The binder covered a surface built largely from β-strands of a DUF3127 domain-containing protein, where aromatic side chains lay among acidic and basic ones. All structures and binding outcomes described here were computational estimates, and none was measured.

The target sequence was: MDNEIKIKGTVAVLCPLRQGRSKSTGALWQSQVFVLDTGGRFPCKVPIKLFGEAVEKFPLRLGQEVTAYIDLDGREYNGVWYSEIKAWKIEYSTGAAQA

The starting binder, a nanobody, was: QVQLQESGGGLVQAGGSLRLSCAASGRTIYISIIGWFRQAPGKEREFVATVSWLGGETVYADFVKGRFTLSRDNAKNMVYLQMNSLKPEDTAVYYCGALRYTDNDDIPPEFEYWGQGTQVTVSS

Residues were numbered sequentially along each chain, not by an antibody scheme. Each trial was compared with the parent sequence, the best design up to that point.

The first trial changed tyrosine 30 to phenylalanine in CDR1. Tyr30 lay against target Asp71, Lys86 and Trp88, hydrogen bonding to Asp71 and the Lys86 backbone. Binding was expected to stay level, and the parent sequence was retained. Phe30 lost the hydrogen bonds but kept the packing and added target Ala87, suggesting that the hydroxyl was dispensable.

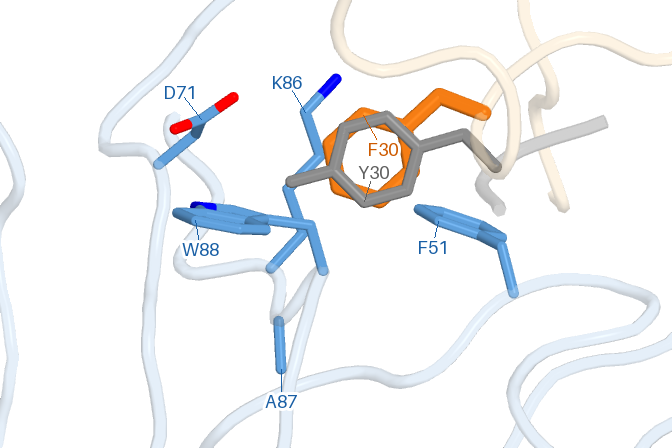
Tyrosine 30 (gray) to phenylalanine (orange), with target Asp71, Lys86, Ala87 and Trp88 (blue). The close-ups each come from a single predicted structure, whose polar contacts are dashed; the description keeps to bonds found in a majority of the models.

The second trial changed isoleucine 33 to valine, shortening a CDR1 side chain that touched target Ala27, Leu28 and Trp29. The modelled variant looked neither better nor worse and was set aside. Val33 reached only Ala27, so the lost packing probably contributed little.

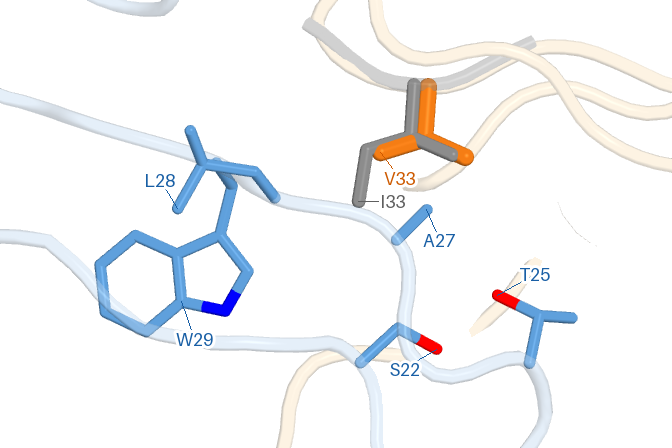
Isoleucine 33 to valine, beside target Ala27, Leu28 and Trp29.

In CDR2, serine 52 to arginine replaced a residue hydrogen bonded to the backbone of target Leu28. Predicted affinity was compromised. The variant could not be placed reliably, perhaps because arginine was too large for a site so near the target backbone.

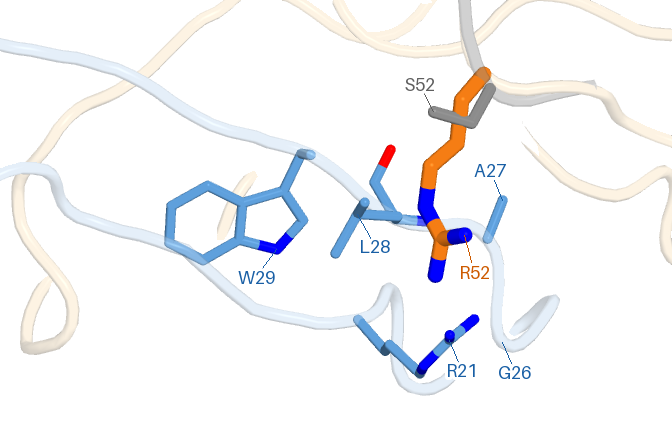
Serine 52 to arginine, overlaid on the earlier design's pose, with target Arg21, Ala27 and Leu28.

Glycine 55 to aspartate added a charge at a CDR2 position with no consistent target contact. Binding was expected to increase, and the variant became the parent sequence. Asp55 only grazed target Leu28, but binder Leu54 gained packing against target Leu28, Trp29 and Gly52. A subtle repositioning of the loop may have outweighed the polar contacts lost elsewhere.

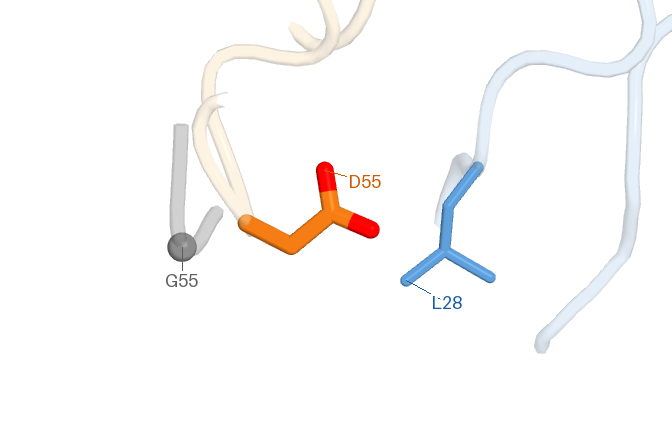
Glycine 55 to aspartate, next to target Leu28.

Arginine 27 to proline altered a CDR1 residue that formed a salt bridge with target Asp71 and rested on Trp88. The modelled variant looked like a far worse binder and had no reliable placement. Loss of the charge, proline's backbone constraint, or both could have been responsible.

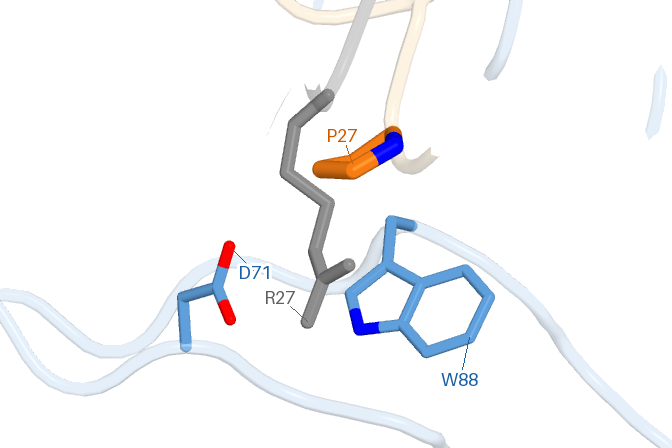
Arginine 27 to proline, with target Asp71 and Trp88.

Tyrosine 30 to serine exchanged the ring lying against target Asp71, Lys86 and Trp88 for a small polar group. Predicted affinity fell sharply, and the binding geometry was uncertain. Since phenylalanine had been tolerated, the ring appeared to be what mattered.

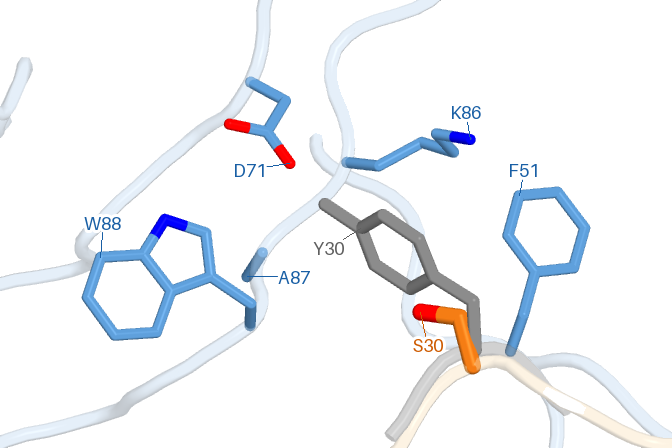
Tyrosine 30 to serine, among target Asp71, Lys86 and Trp88.

In CDR3, threonine 102 to asparagine changed a residue that touched target Arg75 and made a backbone hydrogen bond to Lys49. Binding was expected to increase greatly, and the replacement was carried forward. Asn102 merely brushed target Trp29, Phe51 and Arg75, but binder Tyr101 and Asp103 gained backbone hydrogen bonds to target Arg75 and Arg18, respectively. Removing threonine's β-branch may have let the loop settle more favorably.

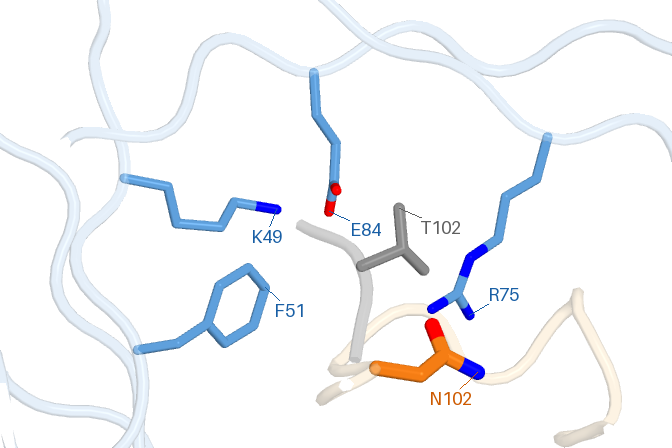
Threonine 102 to asparagine, with target Lys49, Phe51 and Arg75.

The eighth trial combined tyrosine 30 to phenylalanine, isoleucine 33 to valine, glutamate 57 to alanine and aspartate 105 to glutamate. Tyr30 held its original contacts, Ile33 touched target Thr25 and Ala27, Glu57 paired with target Arg21, and Asp105 had no regular partner. The modelled variant looked like a better binder and became the parent sequence. Phe30 preserved the ring packing, Val33 made only light contact, and neither Ala57 nor Glu105 engaged the target steadily. These contacts did not explain the gain.

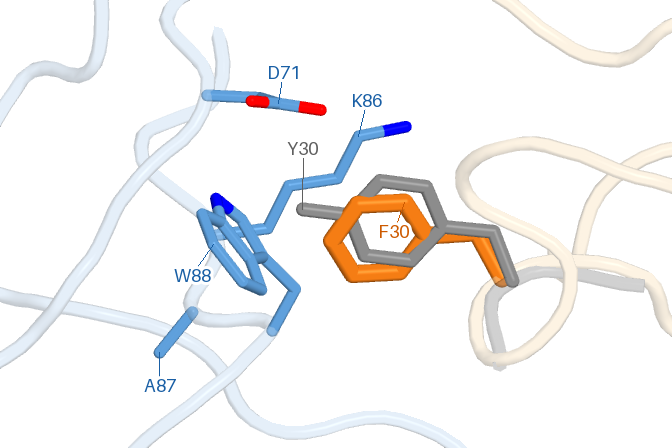
Tyrosine 30 to phenylalanine, against target Asp71, Lys86, Ala87 and Trp88.

Glutamate 112 to aspartate shortened a CDR3 residue in marginal contact with target Arg75. Predicted affinity was conserved, and the parent sequence stood. Asp112 kept the same charge and faint contact, which probably accounted for the tolerance.

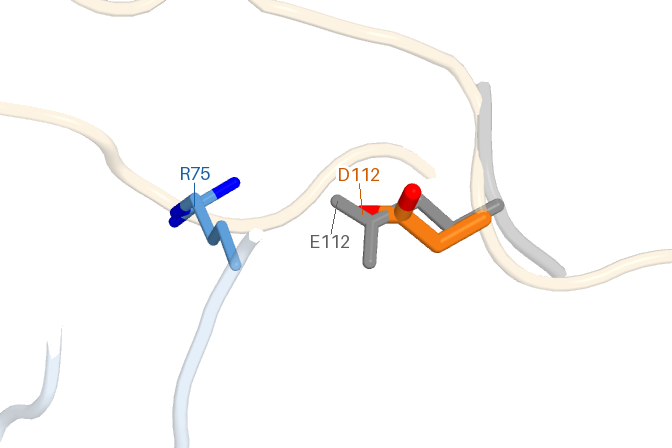
Glutamate 112 to aspartate, near target Arg75.

Aspartate 55 to lysine reversed the charge of a residue that by then touched target Leu28 and formed a salt bridge with Arg21. Binding was expected to decrease. Lys55 still met Leu28, but the salt bridge disappeared, as did the hydrogen bond from binder Ser52. The target's arginine plausibly favored an acidic neighbor.

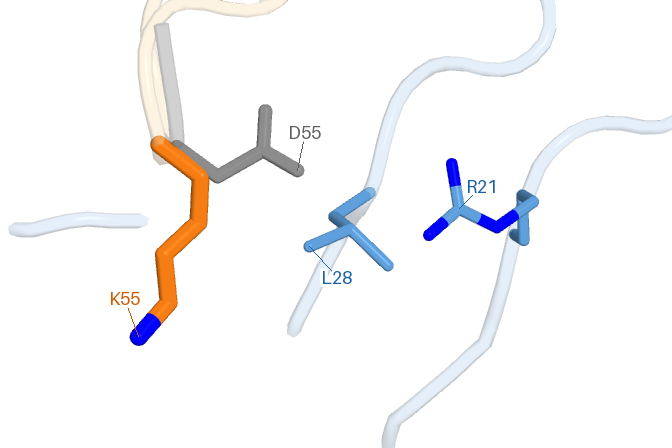
Aspartate 55 to lysine, with target Arg21 and Leu28.

Arginine 27 to leucine was then paired with phenylalanine 30 to tyrosine, at positions that both lay on target Asp71 and Trp88. The modelled variant looked like a worse binder. Leu27 retained only Trp88, while Tyr30 kept its packing and hydrogen bonded to the target Lys86 backbone. Because the two rings had earlier performed alike, the lost salt bridge to Asp71 was the likelier cause, though it was not isolated.

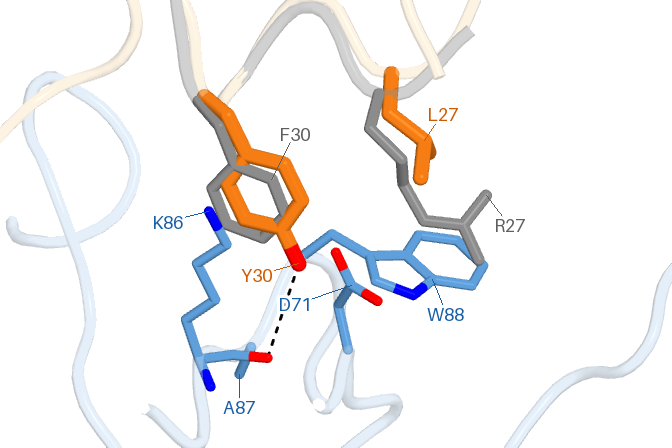
Arginine 27 to leucine and phenylalanine 30 to tyrosine, with target Asp71, Lys86 and Trp88.

The twelfth trial joined isoleucine 29 to alanine with three reversions: valine 33 to isoleucine, aspartate 55 to glycine and asparagine 102 to threonine. On the target, Ile29 touched Ala54 and Trp88, Val33 skimmed Thr25 and Ala27, Asp55 met Arg21 and Leu28, and Asn102 lay against Arg75. Predicted affinity was severely compromised, and no dependable complex emerged. Undoing earlier gains probably contributed, leaving the cost of Ala29 unknown.

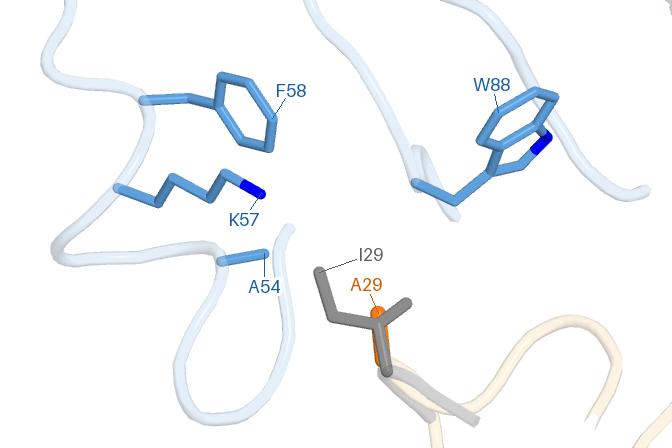
Isoleucine 29 to alanine, with target Ala54, Phe58 and Trp88.

Tryptophan 53 to isoleucine and leucine 99 to isoleucine altered CDR2 and CDR3 residues that just reached target Glu53 and Thr25, respectively. Binding was expected to increase, and both were carried forward. Ile53 had no stable contact, Ile99 remained peripheral, and binder Glu112 gained a salt bridge with target Arg75. The benefit may have been indirect and could not be assigned to either replacement.

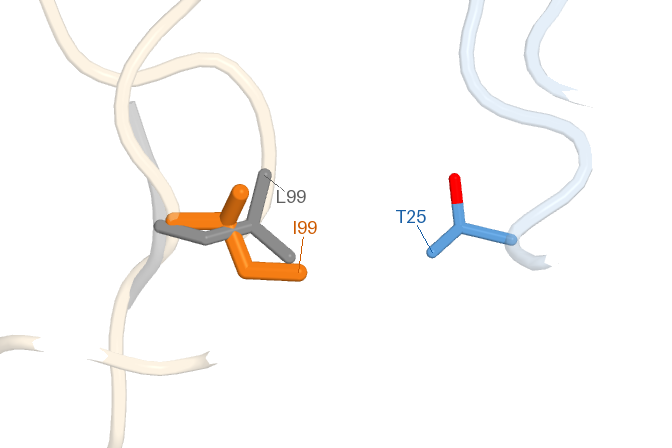
Leucine 99 to isoleucine, beside target Thr25.

Tyrosine 101 to arginine replaced a CDR3 ring nestled against target Trp29, Phe51 and Gly52. The modelled variant looked like a much worse binder. Arg101 formed a salt bridge with target Glu53 but lost Trp29, and binder Ser52 lost its hydrogen bond. The new charge pair apparently could not substitute for aromatic packing.

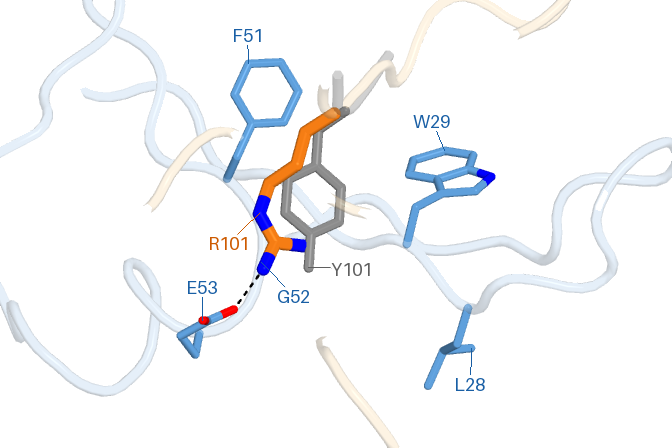
Tyrosine 101 to arginine, with target Trp29, Phe51, Gly52 and Glu53.

Asparagine 102 to leucine removed the amide from a residue resting on target Arg75. Predicted affinity was essentially unchanged, so asparagine stayed. Leu102 also lay against Arg75, suggesting that shape mattered more than polarity, since neither residue shares threonine's β-branch.

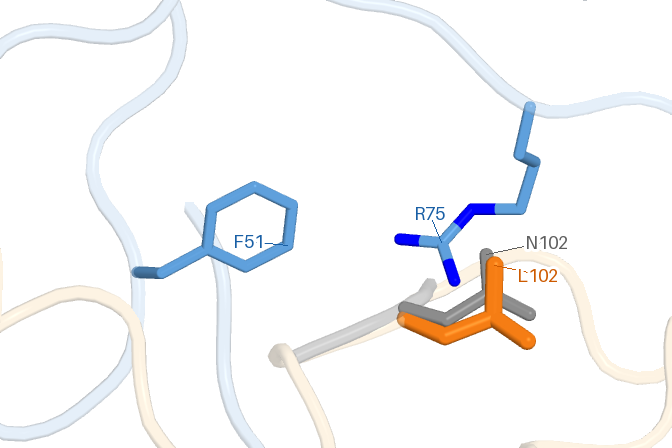
Asparagine 102 to leucine, near target Phe51 and Arg75.

Another trial combined phenylalanine 30 to tyrosine, valine 33 to alanine, serine 52 to asparagine and arginine 100 to glutamate. The first three sat by target Trp88, Thr25 and Leu28, respectively, while Arg100 paired with target Asp73 and hydrogen bonded to the Gly74 backbone. Binding was expected to decrease. Tyr30 regained its hydrogen bonds, Ala33 lost contact, and Asn52 lacked serine's bond to Leu28. Glu100 formed salt bridges with target Arg75 and Lys86 but faced the like charge of Asp73. That repulsion and the missing bonds to the target backbone were plausible but inseparable causes.

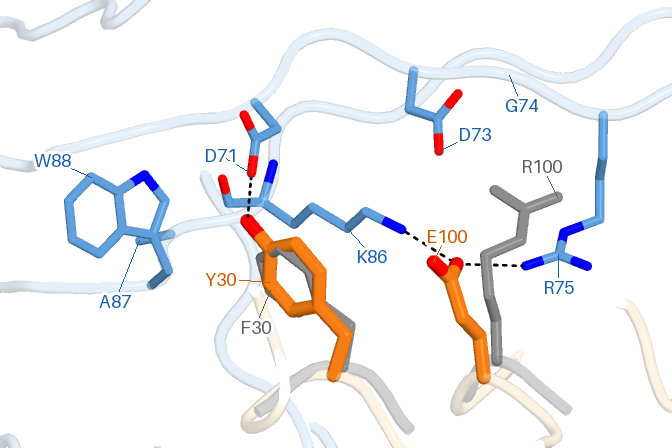
Phenylalanine 30 to tyrosine and arginine 100 to glutamate, with target Asp71, Asp73, Arg75 and Lys86.

Serine 52 to glycine, leucine 54 to methionine, tyrosine 101 to arginine and aspartate 106 to serine were introduced together. On the target, Ser52 bonded to Leu28, Leu54 spanned Leu28 to Gln30 plus Gly52 and Glu53, Tyr101 covered Trp29, Phe51 and Gly52, and Asp106 grazed Tyr77. Predicted affinity was greatly compromised. Met54 and Ser106 kept similar contacts, but Gly52 of the binder lacked serine's hydrogen bond, and Arg101 lost packing while pairing with target Glu53. Given its effect alone, Arg101 probably explained much of the decline.

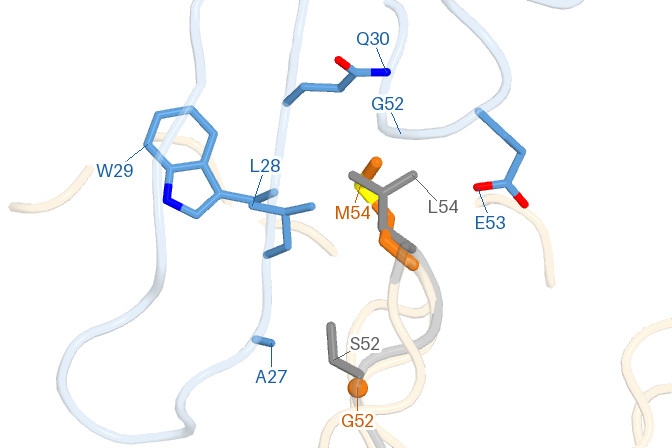
Leucine 54 to methionine and serine 52 to glycine, with target Ala27, Leu28, Trp29 and Gln30.

The best design came from the thirteenth trial and was predicted to bind far better than the starting nanobody, with a confidently modelled interface. It carried Phe30, Val33, Ile53, Asp55, Ala57, Ile99, Asn102 and Glu105.

Its sequence was: QVQLQESGGGLVQAGGSLRLSCAASGRTIFISVIGWFRQAPGKEREFVATVSILDGATVYADFVKGRFTLSRDNAKNMVYLQMNSLKPEDTAVYYCGAIRYNDNEDIPPEFEYWGQGTQVTVSS

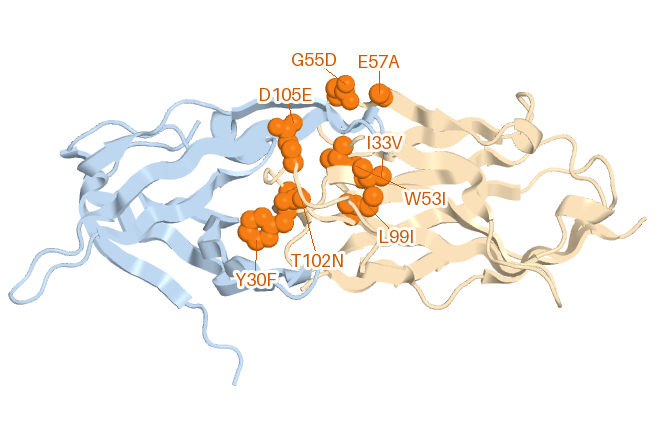
The final complex, with the target pale blue, the binder pale orange and side chains differing from the start as orange spheres.

Overall, the predictions favored a CDR1 with arginine at position 27 and an aromatic ring at 30, both against target Asp71 and Trp88. In CDR2, they favored a small hydrogen-bonding serine at 52 and an acid at 55 near target Arg21, with Leu54 packed between the target segments around Trp29 and Gly52. In CDR3, they favored tyrosine at 101 against target Trp29 and Phe51, followed by asparagine or leucine rather than threonine. Binder Arg100 paired with target Asp73, and binder Asp103 with target Arg18 and Lys49, although neither was tested alone. The choices to avoid were proline at 27, serine at 30, arginine at 52 or 101, and lysine at 55. The predicted gains came mostly from adjusting lightly engaged residues while preserving the main aromatic and charged contacts.